Designing a minibinder against quinolinate synthase

The target is quinolinate synthase from Dehalococcoides mccartyi, possibly just one domain of it. The site spans helices, loops and a little strand, mixing hydrophobic and charged side chains.

Target sequence: MYRELISHKIAELKKERKAIILAHNYQLGEIQDAADFVGDSLELARKAAKVDAGVIVFCGVHFMAETAAILSPEKIVLAPEPRAGCPMADMISGAELREFKSRHPGLPVVCYVNSTAEVKAESDICCTSANAVKVVESLKSDTVLFVPDQYLGAFVKERTSKKIISWPGYCPSHARIKPEDIVNLKKHYPAARVIVHPESRPEVTALADEVLSTGQMVSYATRADVKELIVGTEIGMLYRLRKENPDKLFIPVSEQAVCANMKMTTLPKLLASLENMQTVVSVPEEIRVKAVGAVERMLRVV

The starting 74-residue binder, and first running best: GEYLEAMERFQREYLKRRAATGGTSLTAAELSAFLKIAVKYRRDDDDDDDDREKRREKRRKKRELIWKYLLEMV

This is the structural model for those sequences.
């Protein structure tokens, strides 16, 4: 009853505000159910850039909403929980990136979207886990700097002849996924396929049948020859996989692979965001102008 | 190649130790040591094959061999 009342009010306010609700695949199920679109970082960035709505409510972590604000300064981008950060994004500062670049003059910087606007402003092109290989391959240089995720960098290094010089950042949530967890699960589910996220450690990805972004996991799960999956990513992904494939078995590698920041957005906060038109996410214009090129160049790489 | 031989050697030595000590599961340290070899084997693609599909198939076959050796130890 209380949840139904909140959901009804959200639907009314969405219409009144002419708003669209976007949610990441790791969001709570109730948030995913309230969203107009649910997707990975690339899918959401593309959707935010093309939507006609003047108001975007971005249910995710701060860098995602910030990316939408970078691309569409004319739109109002609301984050229901502005404190929902990304620990990996904070593992490199703009100043640290400038210093890193000074040690490698002339090399292009590929910046994972899990990064601040200041880091994007210092980068040549952004990437997501879904397109990182294509983005790196699109560059002329035989060597690239890759920030901030060393494990996504390692994933790319395996799939290109280019040299990848990575910042040593990482995702703490995916770091909790241990190779022994996969080995033990395979003993119990020998027919299950193993899929893991590119933010996982190389020892984990070495055990996987496929290394996939969350959007690619959605597609993979629909395959007729896939009945049982051991899923190595943030626990929120299981909600969507199970909802869309109710007669298949999805087994998390680790119940400890939780991003607390992805869980901070709740239905009451989503409602309050629409009621109050808060919290508006903005980027100082001098930073935005520098960052937008890197984001737009990424979007042109399909 | 070199990494495949290293994985085979690791497996042989592990199985000898297991037989001598009464048969215990891989420790976390032993699993880590094997996976360091497996990571390098997975990454080392000596092919200059430009075909993305062929590279993916080779990665799949390498993964299958990694699991073949690993499952015999666990």
């Amino acid at each position: 009853m209380y949840r139904e009342l909140i959901s009804h009010k959200i639907a009314e306010l969405k219409k009144e505000r002419k708003a669209i609700i976007l949610a990441h695949n790791y969001q709570l199920g109730e948030i995913q159910d309230a969203a107009d679109f649910v997707g990975d970082s690339l899918e959401l960035a593309r959707k935010a850039a093309k939507v006609d709505a003047g108001v975007i409510v971005f249910c995710g972590v701060h860098f995602m909403a910030e990316t939408a604000a970078i691309l569409s300064p004319e739109k109002i981008v609301l984050a229901p929980e502005p404190r929902a950060g990304c620990p990996m994004a904070d593992m490199i500062s703009g100043a640290e990136l400038r210093e890193f670049k000074s040690r490698h003059p002339g090399l292009p910087v590929v910046c994972y979207v899990n990064s601040t606007a200041e880091v994007k402003a210092e980068s040549d092109i952004c990437c997501t886990s879904a397109n990182a290989v294509k983005v790196v391959e699109s560059l002329k240089s035989d060597t690239v700097l890759f920030v901030p995720d060393q494990y996504l960098g390692a994933f790319v290094k395996e799939r290109t002849s280019k040299k990848i010089i990575s910042w040593p950042g990482y995702c703490p949530s995916h770091a909790r996924i241990k190779p022994e967890d996969i080995v033990n699960l395979k003993k119990h589910y020998p027919a299950a396929r193993v899929i893991v996220h590119p933010e996982s450690r190389p020892e984990v990805t070495a055990l996987a049948d496929e290394v996939l972004s969350t959007g690619q996991m959605v597609s993979y799960a629909t395959r007729a020859d896939v009945k049982e999956l051991i899923v190595g990513t943030e626990i929120g992904m299981l909600y969507r996989l199970r909802k869309e494939n109710p007669d298949k078995l999805f087994i998390p590698v680790s119940e400890q692979a939780v991003c607390a920041n992805m869980k901070m957005t709740t239905l009451p906060k989503l409602l309050a965001s629409l009621e109050n038109m808060q919290t508006v996410v903005s980027v100082p214009e001098e930073i935005r102008v520098k960052a937008v090129g890197a984001v737009e160049r990424m979007l042109r790489v399909v | 190649g070199e990494y495949l031989e290293a994985m085979e050697r690791f497996q042989r030595e592990y199985l000898k130790r297991r037989a001598a000590t009464g048969g215990t599961s891989l420790t976390a340290a032993e699993l880590s040591a094997f996976l360091k070899i497996a990571v390098k084997y997975r990454r080392d693609d000596d092919d200059d094959d430009d075909d993305r599909e062929k590279r993916r198939e080779k990665r799949r076959k390498k993964r299958e061999l990694i699991w073949k050796y690993l499952l015999e130890m666990v």

Nothing was measured in the laboratory; all structures and effects on binding are a model's predictions.

What do R42E and V74L do, given that binder Arg42 hydrogen-bonds to the target's Thr205 backbone and terminal Val74 touches target Val183 and Lys187? The predicted effect is neutral, so the running best stays. Glu42 has no steady partner, Leu74 keeps both contacts, and binder Arg55 gains one with target Arg159, perhaps compensating.

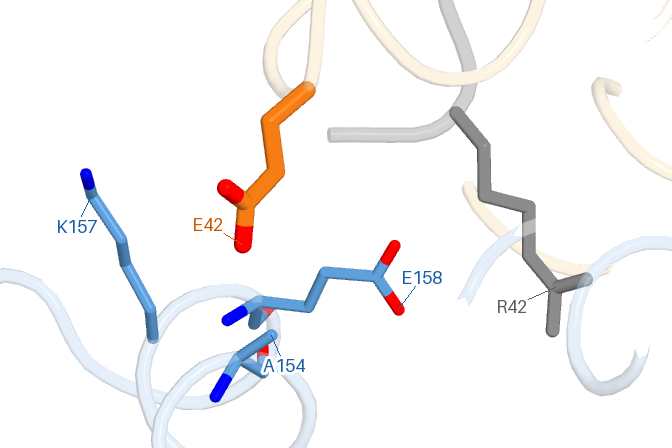
R42E near target Ala154, Lys157 and Glu158, with the old side chain gray, the new orange and target residues blue. Throughout, dashed lines are the polar contacts of just the one model drawn; the description keeps to bonds found in a majority of the models.

Binder Leu35, in helix 2, rests on target Pro179, Glu203 and Leu207, while Arg63, in helix 3, touches target Ala208 and forms a salt bridge with Asp209. How does a variant with L35Y, R63L and V74D fare? The modelled interaction gets far weaker, and the variant is dropped. No reliable pose emerges, but tyrosine may crowd its niche, leucine cannot form a salt bridge, and aspartate seems ill suited to target Val183.

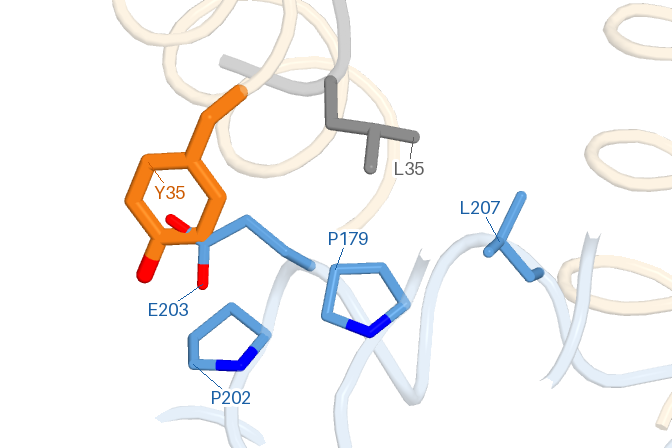
L35Y near target Pro179, Pro202, Glu203 and Leu207.

What about R43L, R59M and L70A, where binder Arg43 touches target Glu158, Arg59 lies against the like-charged target Arg159, and Leu70 grazes target Val183 and Leu207? They are expected to hurt greatly. Leu43 retains Glu158, but Met59 and Ala70 make only faint contact. Despite new contacts elsewhere, binder Leu31, Arg63 and Trp67 lose target Pro179, Ala208 and Val183 respectively, suggesting a shift that outweighs any relief from repulsion.

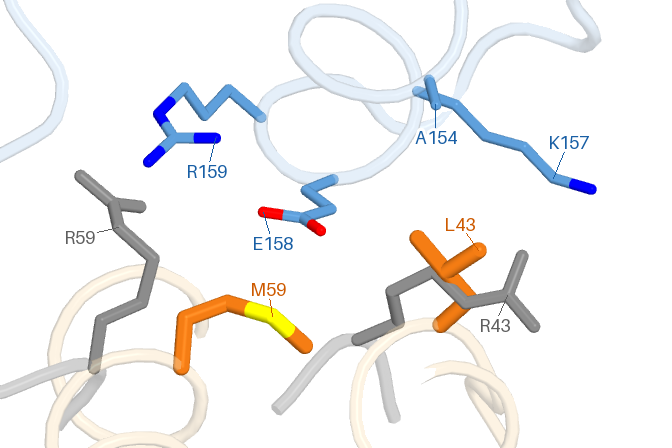
R43L and R59M near target Glu158 and Arg159.

Binder Arg52, in helix 3, has no steady partner. What happens when R52E accompanies L35Y and R63K, at the contacts with target Pro179 and Asp209? This variant is far less likely to bind, by the model, and cannot be placed with confidence. Lysine preserves the charge, so suspicion falls on the recurring tyrosine, though nothing isolates it.

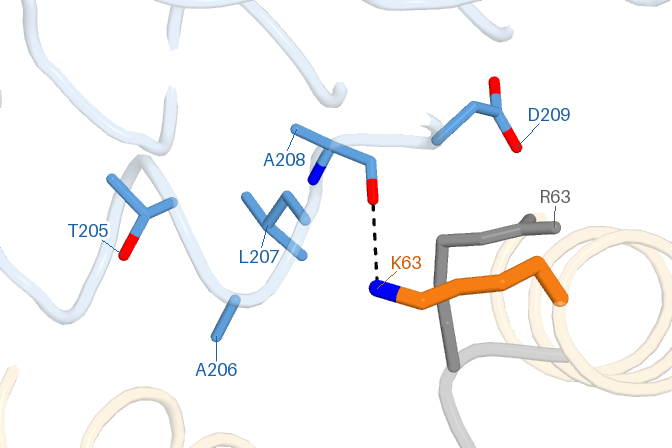
R63K near target Ala208 and Asp209.

How do R43N and I66R fare, replacing the arginine against target Glu158 and a helix 3 isoleucine that brushes target Ala206? The predicted effect is strongly negative. Asn43 and Arg66 hydrogen-bond to those residues' backbones, and Arg66 touches target Leu207, but binder Leu31 leaves target Pro179 and binder Arg59 leaves target Arg159. The new bonds may not repay the disturbed packing.

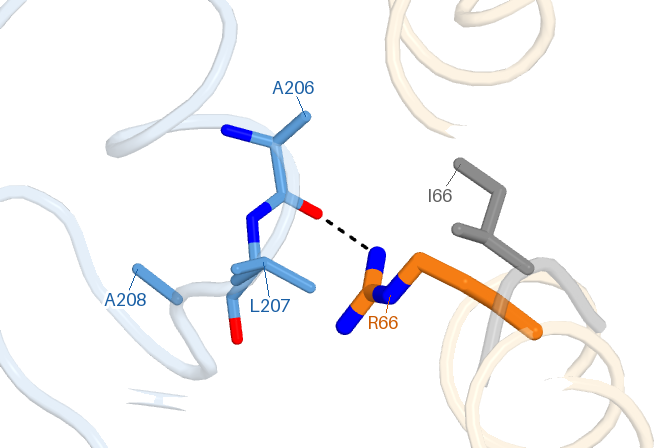
I66R near target Ala206, Leu207 and Ala208.

What if L35A and R63H replace the leucine on target Pro179 and the arginine paired with target Asp209? The modelled interaction weakens sharply, with no dependable pose. Alanine probably leaves a gap, and histidine is shorter than arginine and mostly uncharged; either could be responsible.

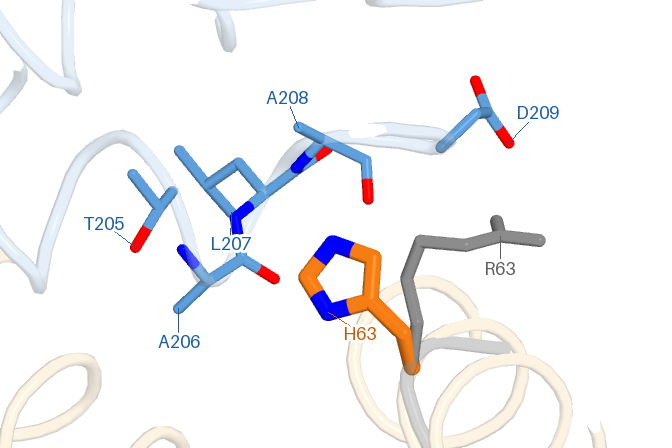
R63H near target Ala208 and Asp209.

What follows from R52Q and L70Y, at a position without steady contacts and one that skims target Val183 and Leu207? The pair is expected to hurt badly. The binder's placement is uncertain, so contacts offer no explanation, although a bulky ring at position 70 might obstruct close approach.

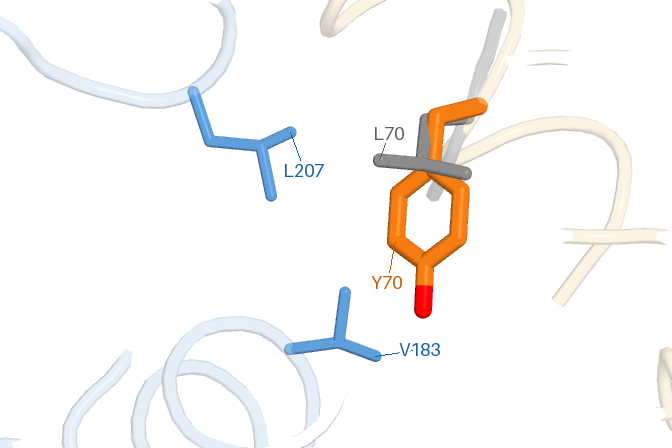
L70Y near target Val183 and Leu207.

In helix 2, binder Leu31 covers target Pro179, Glu180 and Val183, and binder Val39 meets target Pro202 and Glu203. What do L31F and V39M do, along with R43K beside target Glu158? By the model, binding becomes much less likely. No trustworthy pose results; two enlarged side chains on one face may keep the helix from seating.

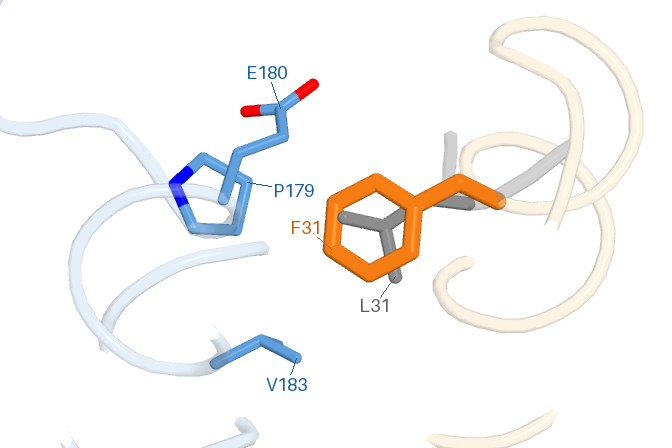
L31F near target Pro179, Glu180 and Val183.

Binder Trp67, in helix 3, lies against target Ile182, Val183, Lys186 and Leu207, hydrogen-bonding to the Leu207 backbone. How does W67I fare with R52K, at the unpartnered arginine? The predicted effect is large and negative, and the pose is unresolved. Isoleucine lacks both the broad ring and its hydrogen-bond donor, making it the likelier cause.

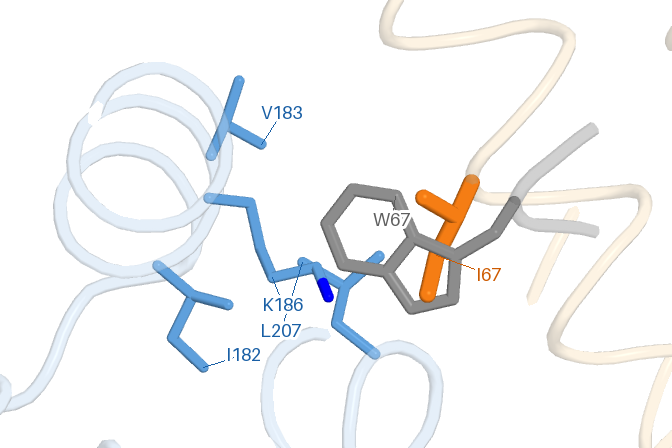
W67I near target Ile182, Val183, Lys186 and Leu207.

What about L35F, R59W and V74D, whose original residues touch target Leu207, Arg159 and Val183 respectively? The modelled interaction is again far weaker, with no convincing placement. Aromatic bulk or the added negative charge could be to blame.

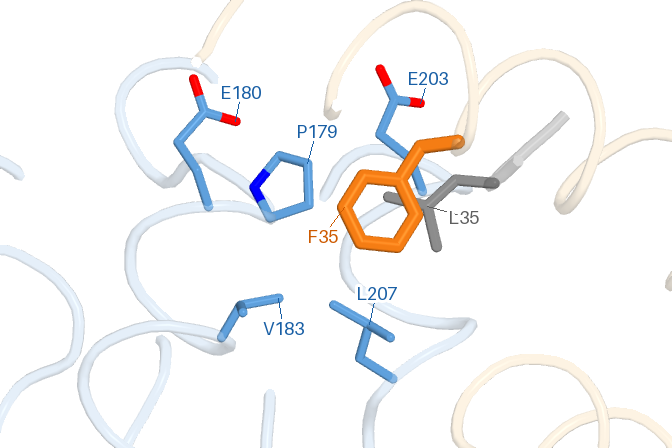
L35F near target Pro179, Glu203 and Leu207.

What happens when R63S and L70T put small polar residues at the salt bridge to target Asp209 and the light contact with target Val183 and Leu207? They are expected to hurt, so the start remains the running best. Ser63 hydrogen-bonds to the target's Ala208 backbone, Thr70 still touches only lightly, and binder Val39 loses target Glu203. That bond seems a poor replacement for the salt bridge.

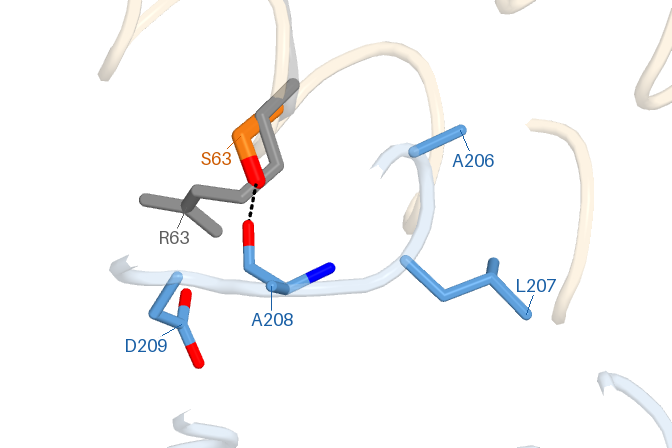
R63S near target Ala208 and Asp209.

Neither binder Asp48, in a loop, nor Arg56, in helix 3, contacts the target steadily. What do D48A and R56Y do? The modelled interaction gets stronger, and this variant becomes the running best. Tyr56 rests against target Glu210 and hydrogen-bonds to it, Ala48 stays free, and binder Arg43 gains a salt bridge to target Glu158. The added contacts may help, as may removing a negative charge from a binder facing several acidic residues.

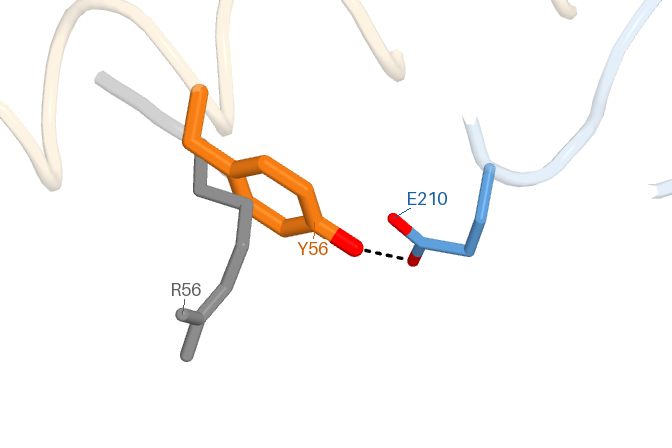
R56Y near target Glu210.

Binder Arg42 now pairs with target Glu158, hydrogen-bonds to Thr205 and touches Ala206, while binder Arg18, in helix 1, has no steady partner. What do R18K and R42L do with Y56R, at the contact with target Glu210? Predicted binding is about unchanged, and the substitutions are not kept. Leu42 retains only Ala206, Arg56 forms a salt bridge with Glu210, and binder Arg63 loses target Asp209. Gains and losses may cancel, and tyrosine is evidently not the only way to engage Glu210.

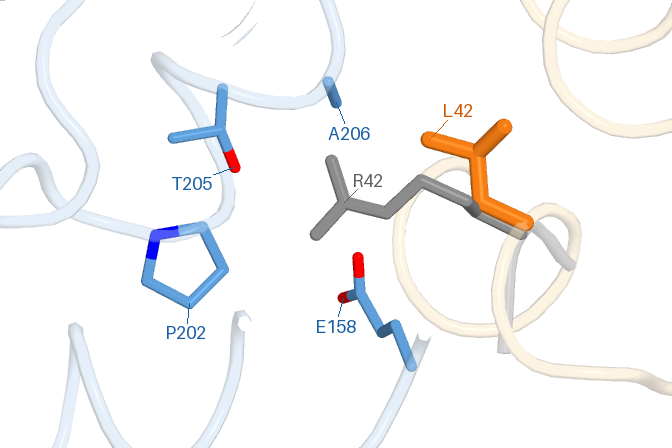
R42L near target Glu158, Pro202, Thr205 and Ala206.

How do L35M and R63V fare, at the leucine on target Pro179 and the arginine bonded to target Asp209? The model makes this variant far less likely to bind and finds no reliable pose. Flexible methionine may fit less snugly than leucine, and valine has neither arginine's reach nor its charge.

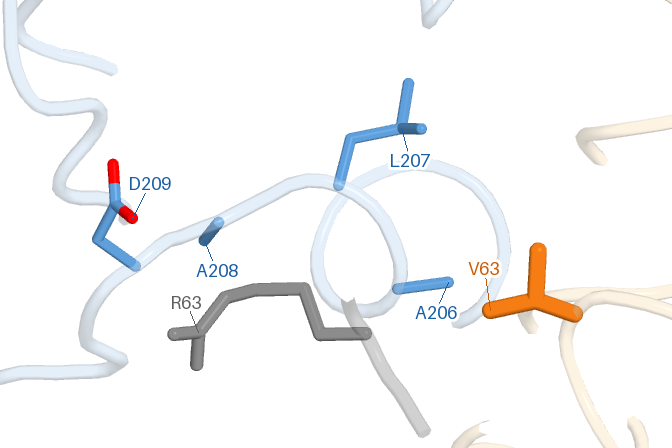
R63V near target Ala208 and Asp209.

What comes of V39M, against target Pro202 and Glu203, with A48S at the free loop position? The predicted effect is negative, and both are discarded. Met39 keeps valine's partners and Ser48 grazes target Ser161, but binder Arg43 loses target Glu158 and binder Arg42 loses a hydrogen bond to target Thr205. The longer methionine may displace these neighboring arginines.

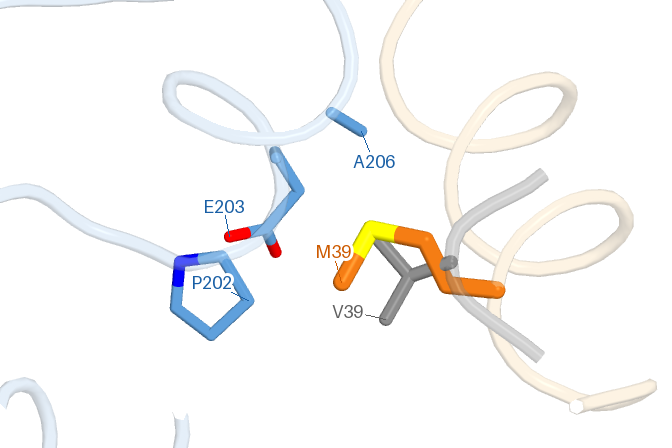
V39M near target Pro202, Glu203 and Ala206.

What do R12E and Y14F in helix 1 and R52Q in helix 3 do, when none of the old residues has a steady target contact? They are expected to help, and the variant becomes the running best. Gln52 hydrogen-bonds to the target's Arg159 backbone, and binder Arg55 gains target Thr160. These contacts plausibly contribute, though Glu12 and Phe14, still without partners, could act through the fold. The result also hints that L70Y was the problem when it accompanied R52Q.

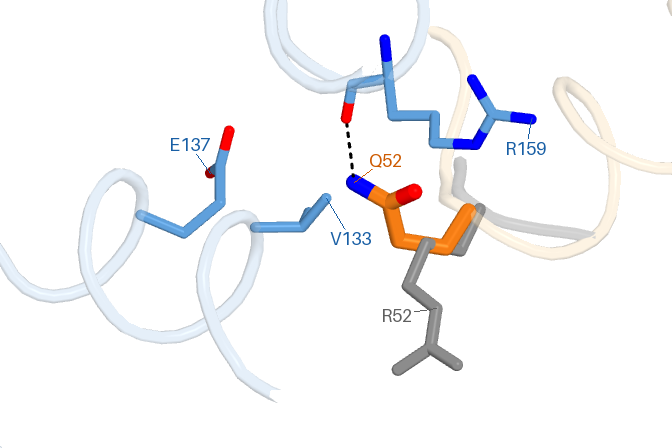
R52Q near target Val133, Glu137 and Arg159.

This last variant is the overall best, carrying R12E, Y14F, D48A, R52Q and R56Y. Its modelled interaction is far stronger than the start's, and its interface is confidently predicted.

Final sequence: GEYLEAMERFQEEFLKRRAATGGTSLTAAELSAFLKIAVKYRRDDDDADDDQEKRYEKRRKKRELIWKYLLEMV

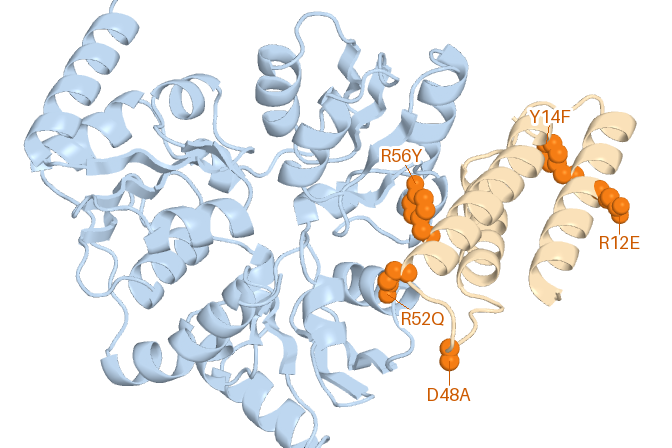
The final complex, with the target pale blue, the binder pale orange and side chains that differ from the start as orange spheres.

The predictions favor a hydrophobic center of binder Leu31, Leu35, a compact Val39 and a broad, hydrogen-bonding Trp67, covering target Pro179, Val183, Pro202 and Leu207. Valine or leucine suits binder position 74. Around this center they favor arginines at binder positions 43 and 63, facing target Glu158 and Asp209, glutamine at 52 for the target's Arg159 backbone, and tyrosine or perhaps arginine at 56 for target Glu210. Binder position 42 appears more tolerant.

The predictions disfavor variants that enlarge binder residue 31 or 39, put aspartate at 74, or replace Leu35, Arg43, Arg59, Arg63, Trp67 or Leu70. Because every substitution came with others, these preferences are inferences from combinations.